# Shaping a minibinder for a Methanosarcinales response regulator

The starting design is an 88-residue helical minibinder that lies against its target, a response regulator from Methanosarcinales (possibly a single domain of it).

Target sequence: MKVLVIEDNPQNMKLIGYVLKKYGHEVIEASGGLEGVKKAINLQPELILMDIQLPDIDGLEATRRIRKTMLNIPIIAITSYAMAGDREKVIAAGCNGYFEKPINPLAIMKDIEKVIQGRKP

Starting binder: SERDLFAVALTLAYFARKANPDPELRRLYRKAKKAPVEELLDLINEALRIERRIRRELPPDDEEGRRNIDFFIDITEAARDDIIAMRQ

Folding the sequences together gives this model.
């Protein structure tokens, strides 16, 4: 599966990349929200992992921009949000799911499978 | 960078320790947080030794525990191999 990972922290990017490649996925990297939006549109990935905390635009804004042209692509947020109401913001922006930092490597694939299975026609 | 790849291995050790509490992993984690670049390969090899010991000590019927520790070992080895390649 072709996966776009939008993440500015190089350690998180490497961790996610190793996990995805272990399961046979192709990884497209973007280190900022604007780069991520451009790559989503141009490369048409099958899944997007979106860090909400990005240096240029926040990931919720990046998600909204992607959703203007790509309604059905699964987007999973990576978030530090721990308060009630923060999860609702992620879903309202157009994400299909989320997982919290610090990134648990075992949870990455579980969360991906859950989102993909939930989208089956 | 080698520091970023080592941080991946450190994160793997952290989550392996949460799943299988182990005093050697706790000591390694404390030693490794500020280790100089020259020590990173030695510390990754020490992490692999400890992870393989934990795997050997799992009950024979703990298939989930075995899959989890094998996952951590595989990713830690991949990070080690990439550091070795960067040094060549």
């Amino acid at each position: 599966m072709k996966v776009l990972v939008i993440e500015d922290n190089p350690q998180n990017m490497k961790l996610i990349g190793y996990v995805l490649k272990k399961y046979g996925h192709e990884v497209i990297e973007a280190s900022g929200g604007l780069e991520g939006v451009k790559k989503a549109i141009n490369l048409q990935p099958e899944l997007i992992l979106m860090d909400i905390q990005l240096p240029d635009i926040d990931g919720l804004e990046a998600t909204r921009r992607i959703r203007k042209t790509m309604l059905n692509i699964p987007i999973i947020a990576i978030t530090s949000y721990a308060m009630a109401g923060d999860r609702e913001k992620v879903i309202a922006a157009g994400c299909n799911g989320y997982f919290e930092k610090p990134i648990n490597p075992l949870a990455i694939m579980k969360d991906i499978e859950k989102v993909i299975q939930g989208r089956k026609p | 960078s080698e520091r970023d790849l080592f941080a991946v291995a450190l994160t793997l050790a952290y989550f392996a320790r949460k799943a299988n509490p182990d005093p050697e992993l706790r000591r390694l984690y404390r030693k490794a947080k500020k280790a100089p670049v020259e020590e990173l390969l030695d510390l990754i090899n020490e992490a692999l030794r400890i992870e393989r010991r934990i795997r050997r000590e799992l009950p024979p019927d703990d298939e989930e525990g075995r899959r989890n520790i094998d996952f951590f070992i595989d990713i830690t080895e991949a990070a080690r191999d990439d550091i070795i390649a960067m040094r060549q």

Binder helices 1 and 4 cover a target helix running through L15, Y18, V19 and K22, along with a target loop around P105 and L106. The interface is largely hydrophobic, with a salt bridge from binder D74 to target K22 and a hydrogen bond from binder D82 to target Y18.

Every structure and binding effect described here is computed, not measured. Each variant is built on and compared with the template, the best design so far. Residues belong to the binder unless marked as the target's.

## 1. L5->F + A7->M + F72->Y + A78->E

L5 touches target K14 and Y18, A7 target Q11, F72 target P105 and L106, and A78 target Y18. Following these replacements, the target is predicted to be bound far worse than by the template. No reliable pose emerges. All four side chains grow, so crowding is plausible.

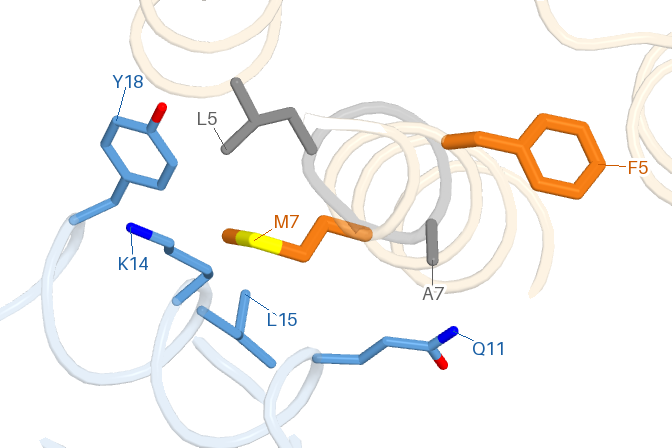
L5->F and A7->M, laid onto the template's pose near target Q11, K14, L15 and Y18, with old side chains gray, new ones orange and target residues blue. Dashes in these pictures mark polar contacts in a single prediction; the text goes by what most predictions agree on, which may be fewer bonds.

## 2. F72->L + I75->L

F72 rests on target P105 and L106, and I75 on target Y18, V19 and K22. This pair yields a much tighter predicted binder and becomes the template. Both leucines keep those partners. E64 gains a salt bridge to target K110, while V8 leaves target K14 and F71 leaves target P105. Leucine, smaller than phenylalanine and better suited to helices than isoleucine, may seat helix 4 more comfortably, though neither replacement is tested alone.

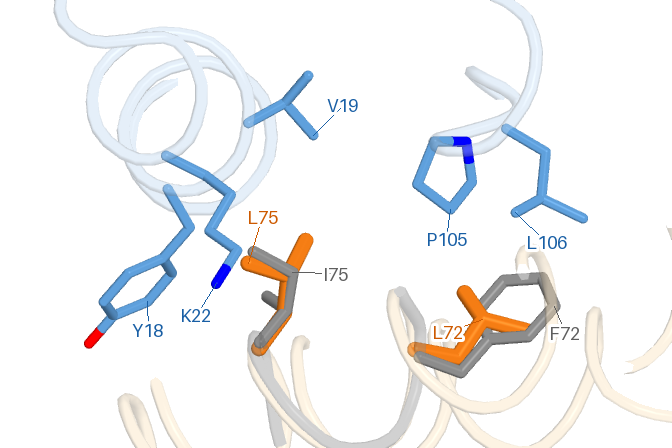
I75->L and F72->L with target Y18, V19, K22, P105 and L106.

## 3. F15->W + I83->Y

F15 lies against target I103, N104 and P105, while I83 has no lasting target contact. This form of the binder is predicted to grip less tightly. Yet W15 adds target P102 and a hydrogen bond to the target's I103 backbone, and Y83 stays off the interface. The contacts do not explain the loss.

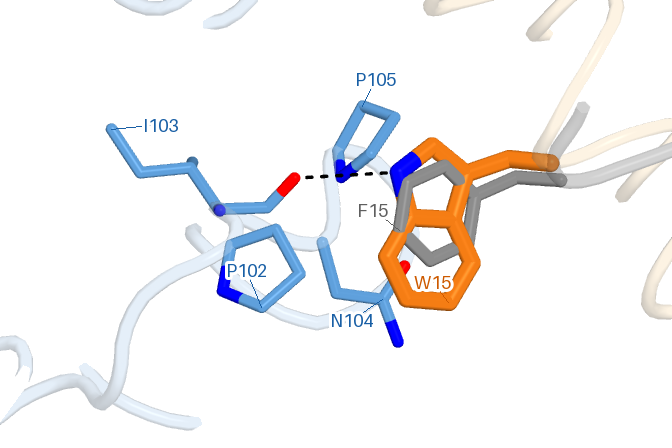
F15->W with target P102, I103, N104 and P105.

## 4. D4->E + L5->M

D4 meets target P10 and Q11, and L5 meets target K14 and Y18. After these replacements, predicted binding is far worse. M5 keeps leucine's partners, but E4 loses target Q11. The shorter aspartate may fit this edge better, and flexible methionine may cost more to hold still.

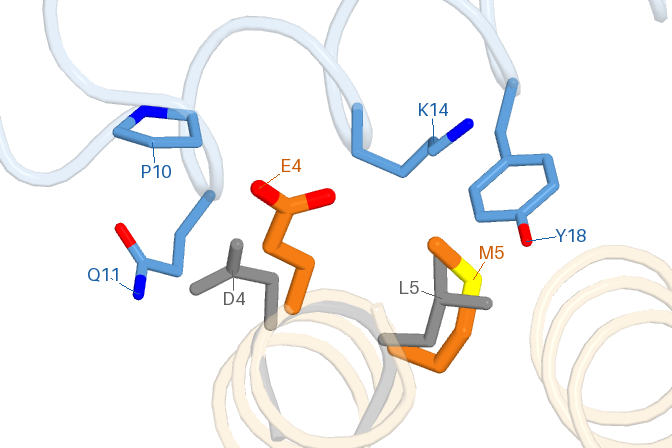
L5->M and D4->E with target P10, Q11, K14 and Y18.

## 5. F71->I + D74->Y

F71 spans target V19, K22, Y23 and L106, and D74 pairs with target K22. The replacements yield a much looser binder in the prediction. I71 misses target V19 and Y23, Y74 cannot form the salt bridge, and L72, L75 and A79 also shed contacts. Losing both the ring's reach and the charge pair probably unsettles helix 4.

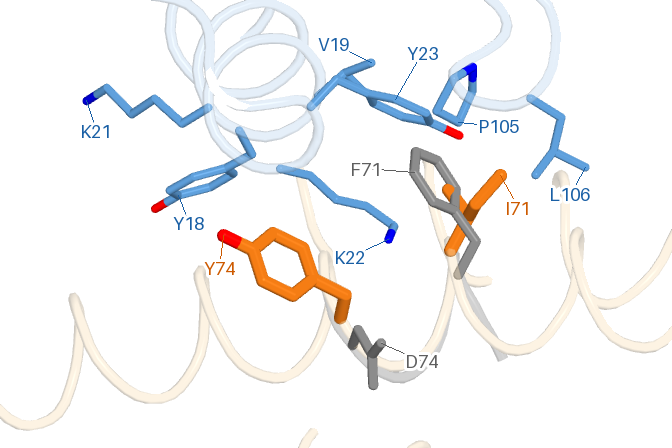
F71->I and D74->Y with target residues including V19, K22, Y23 and L106.

## 6. A7->E + F15->Y

A7 touches target Q11, and F15 the target loop from I103 to P105. This form is expected to grip about as tightly as the template, which stays. E7 still meets target Q11, and Y15 keeps target N104 and P105 but not I103. These edge positions appear to allow some variation.

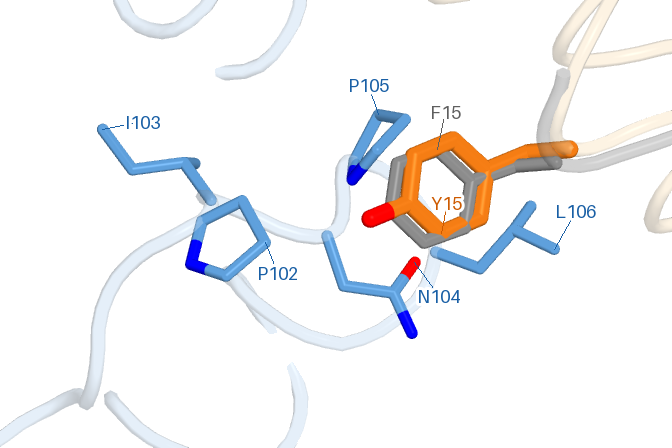
F15->Y beside the target loop from P102 to L106.

## 7. Y14->A + F15->S + R67->E + N68->E

Y14 and R67 have no stable target partners, F15 covers the target loop, and N68 touches target L106. Following these replacements, the target is predicted to be bound far worse. S15 loses the loop, E68 only grazes it, and D4 shifts from target P10 and Q11 to a salt bridge with target K14. E67 reaches target L106 and pairs with target K110, but new salt bridges apparently cannot offset the lost packing.

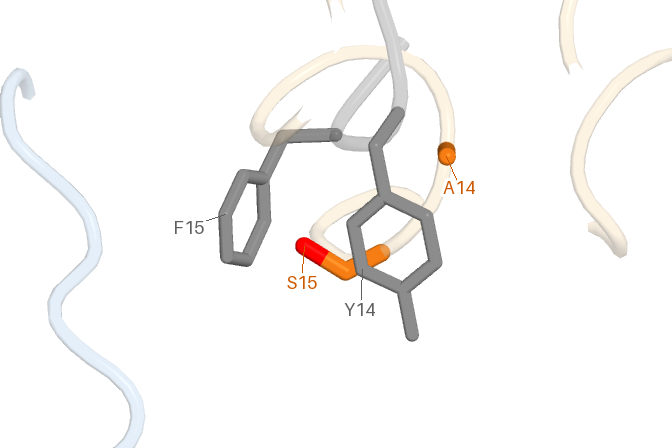
F15->S and Y14->A, with the old binder laid onto the new pose and no target residue near enough to draw.

## 8. A79->L + A85->E

A79 sits against target Y18, while A85 is off the interface. The pair yields a far looser modelled binder. L79 still touches target Y18 and F15 gains target P102, but D4 loses target P10 and Q11, and L12 loses target L15. The larger leucine may act as a wedge that displaces helix 1.

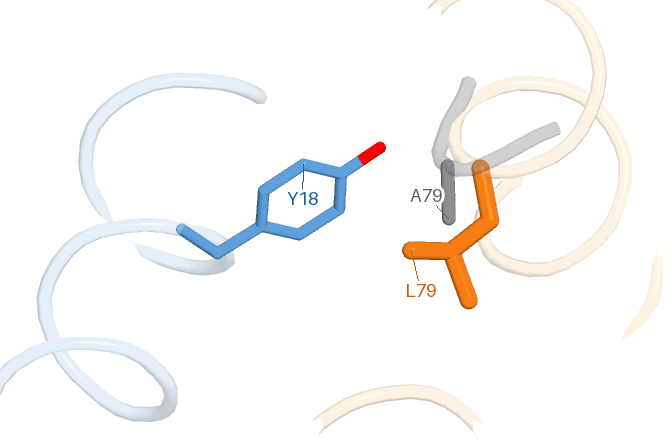
A79->L beside target Y18, with the old binder laid onto the new pose.

## 9. F71->Y + A78->V

F71 contacts target V19, K22, Y23 and L106, and A78 contacts target Y18. This form has a weaker predicted grip. V78 stays on target Y18, and Y71 hydrogen-bonds to the target's P105 backbone. However, Y71 and L75 both lose target V19, and D74 loses packing against target K22. The hydrogen bond may come at the price of hydrophobic fit.

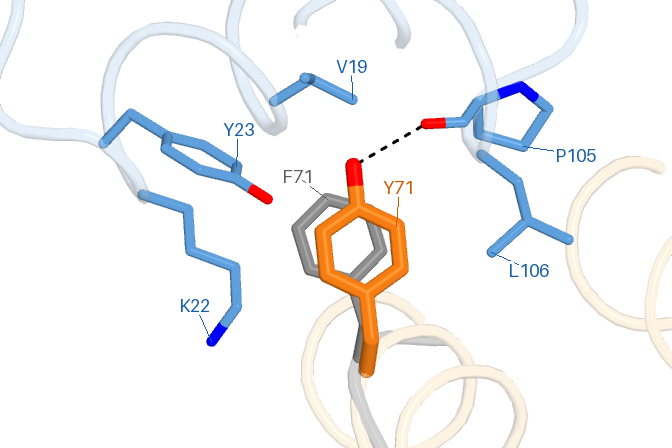
F71->Y with target V19, K22, Y23, P105 and L106.

## 10. L12->W + N68->W + L75->I + A78->S

L12 bridges target L15 and P105, N68 meets target L106, and L75 and A78 share target Y18. With these replacements, binding is predicted to be far worse, and the binder cannot be placed reliably. Two tryptophans may overfill the interface, and one of the earlier leucine replacements is also undone.

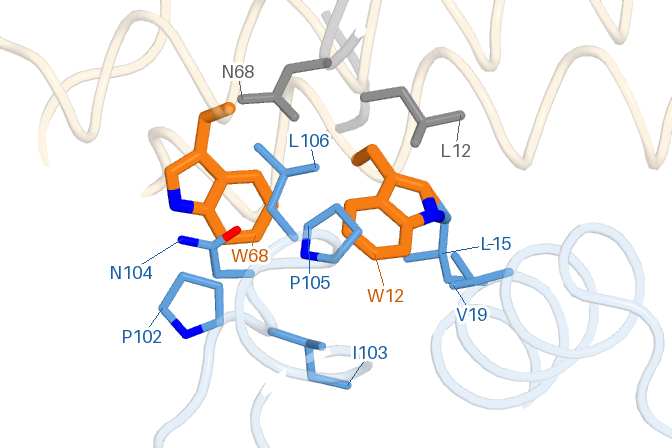
L12->W and N68->W with target L15, V19 and the loop from P102 to L106.

## 11. L5->Y + V8->H + A78->V + A79->H

All four original residues touch target Y18, with L5 also reaching target K14, and V8 target Q11 and L15. The set yields a much looser predicted binder, with an uncertain pose. Bulkier, mostly more polar side chains probably leave too little room for the target's tyrosine.

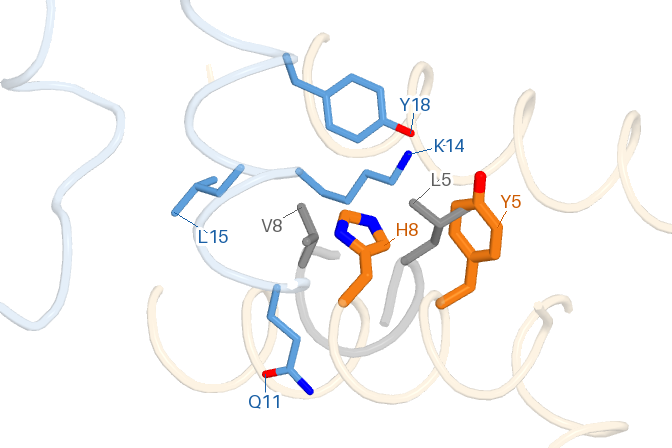
V8->H and L5->Y, laid onto the template's pose near target Q11, K14, L15 and Y18.

## 12. F71->Y + L75->F

F71 and L75 jointly cover target V19 and K22. This form is predicted to grip far less tightly and finds no dependable placement. Two aromatic rings a helical turn apart may compete for the same space.

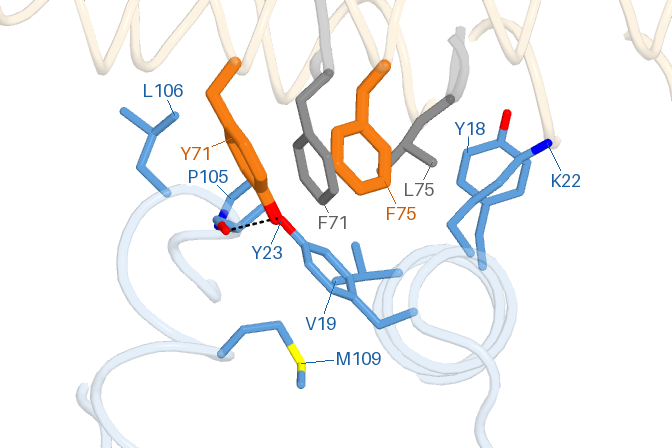
L75->F and F71->Y with target residues including Y18, V19, K22, Y23 and L106.

## 13. F15->H + K18->M + E64->D + L75->M

F15 covers the target loop, K18 has no regular target partner, E64 pairs with target K110, and L75 meets target Y18, V19 and K22. Following these replacements, computed binding is far worse. Without a trustworthy pose the cause is unclear, though histidine offers less hydrophobic surface and aspartate less reach.

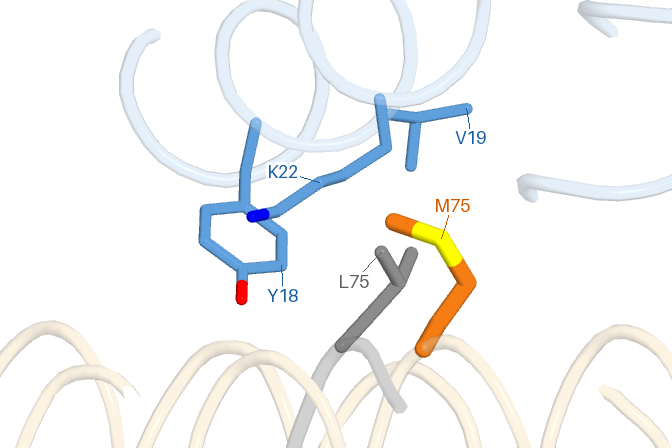
L75->M with target Y18, V19 and K22.

## 14. L12->Y + L72->M

Both leucines touch target P105, with L12 also on target L15 and L72 on target L106. The pair yields a far looser predicted binder whose placement is unresolved. The space around the target's proline may suit compact leucines better than a polar ring and a flexible chain.

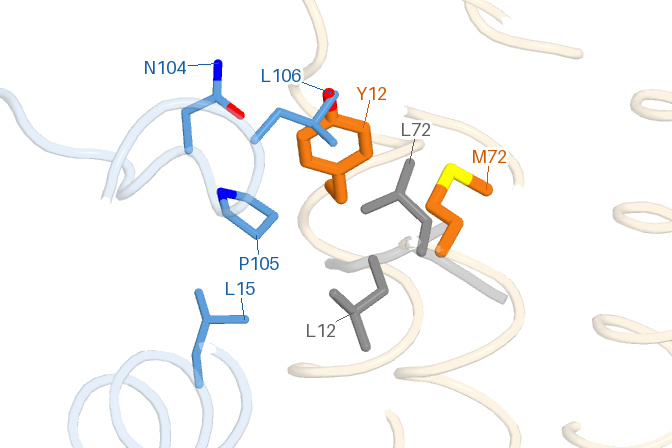
L12->Y and L72->M, laid onto the template's pose near target L15, N104, P105 and L106.

## 15. L5->V + F15->Y + L75->F + A79->P

L5, L75 and A79 border target Y18, while F15 lies on the target loop. This form is expected to grip much less tightly, and no convincing pose results. Y15 is tolerated in variant 6, so likelier causes include crowding by F75 and disruption of helix 4 by proline, which lacks a backbone NH.

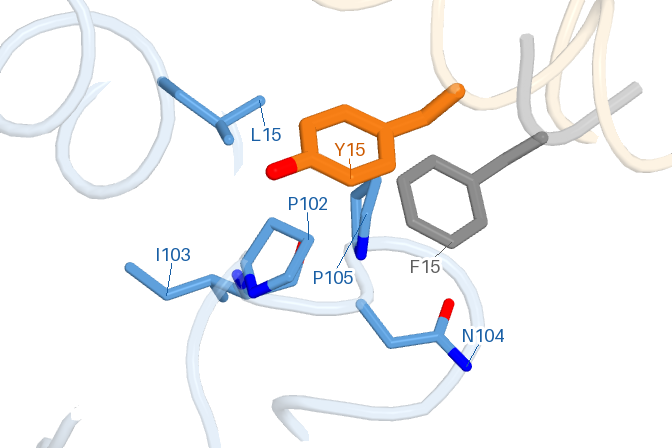
F15->Y with target L15 and the loop from P102 to P105.

## 16. T11->N + L12->E + L72->K + L75->N

T11 just brushes target L15, while the three leucines cover target L15, Y18, V19, K22, P105 and L106. After these replacements, the target is predicted to be bound far worse, with no settled pose. Polar and charged groups would likely give up water here without finding good partners.

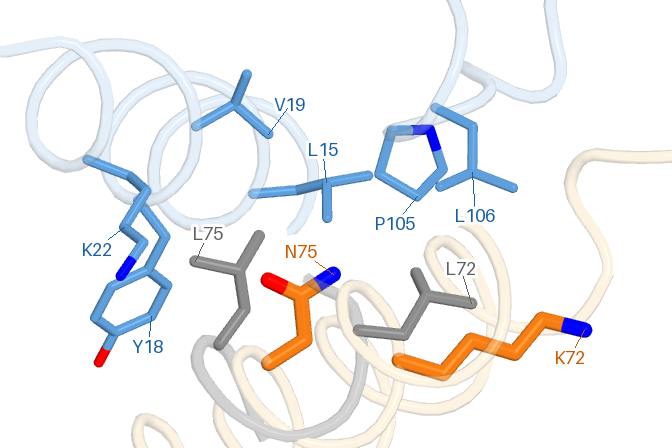
L75->N and L72->K, laid onto the template's pose near target L15, Y18, V19, K22, P105 and L106.

## 17. A7->V + F15->W + V37->P + E51->M

A7 touches target Q11, and F15 target I103, N104 and P105, while V37 and E51 lie away from the interface in helix 3. The set yields a tighter predicted binder and becomes the template. V7 keeps target Q11, W15 keeps target N104 and P105, and P37 and M51 remain off the target. No new partner explains the gain. Since W15 also appears in the weaker variant 3, it cannot simply take the credit.

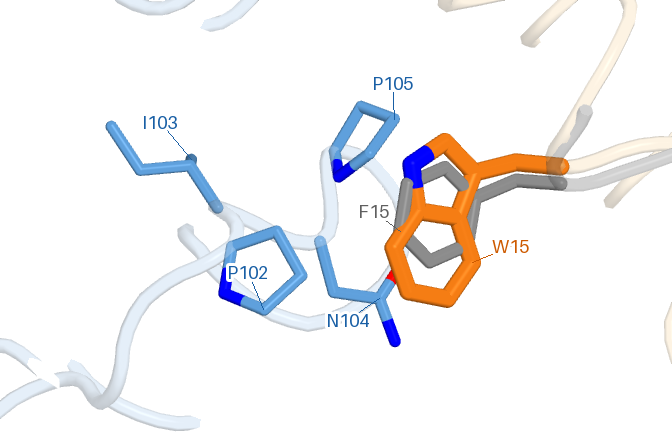
F15->W with target P102, I103, N104 and P105.

## 18. V7->E + A47->M + A78->Y + A79->L

V7 meets target Q11, A47 is off the interface, and A78 and A79 touch target Y18. This form grips less tightly in the prediction. E7, Y78 and L79 keep those partners, W15 gains target P102 and a backbone hydrogen bond to target I103, and F71 regains target P105. But V8 loses target Y18, L12 target L15, and L72 target P105. As in variant 8, bulk beside target Y18 may pry the hydrophobic center apart.

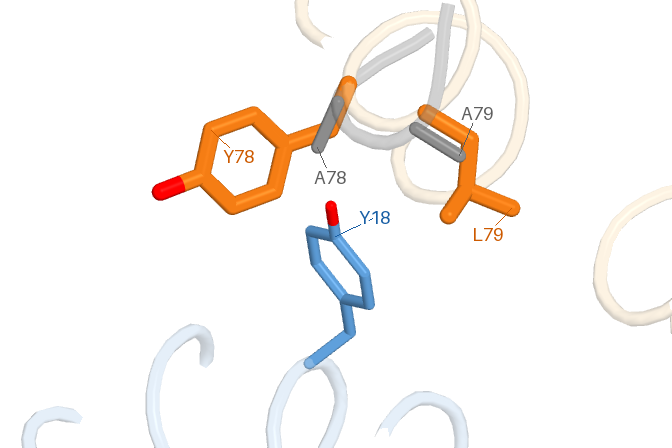
A78->Y and A79->L beside target Y18.

## What the target wants

The best design is variant 17, carrying A7->V + F15->W + V37->P + E51->M + F72->L + I75->L. It is predicted to bind far better than the start, with a confidently modelled interface.

Final binder: SERDLFVVALTLAYWARKANPDPELRRLYRKAKKAPPEELLDLINEALRIMRRIRRELPPDDEEGRRNIDFLIDLTEAARDDIIAMRQ

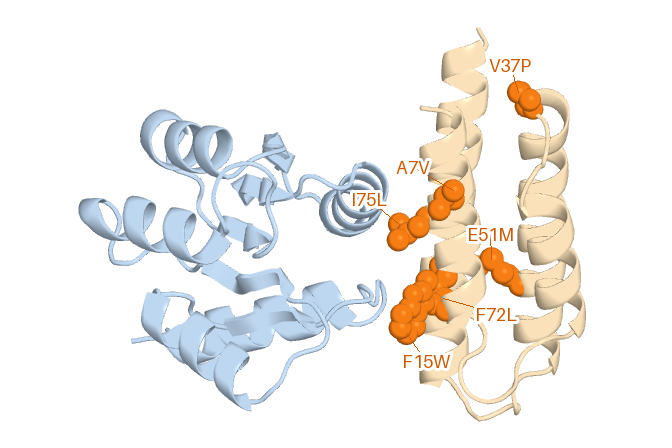
The final complex, with the target pale blue, the binder pale orange and side chains that differ from the start as orange spheres.

Because replacements come in groups, preferences at single positions are inferences. The predictions favor a compact aliphatic center: L5 and V8 beside target Y18, L12 and L72 around target P105, and L75 over target Y18, V19 and K22. They favor phenylalanine at 71, a large aromatic at 15 against the target loop, and small alanines at 78 and 79.

Around the rim, the favored design keeps E64 and D74 paired with target K110 and K22, D4 and D82 hydrogen-bonded to target Q11 and Y18, and N68 against target L106. The predictions disfavor bulk around target Y18, large rings or charges in place of the central leucines, and polar contacts gained at the expense of hydrophobic packing.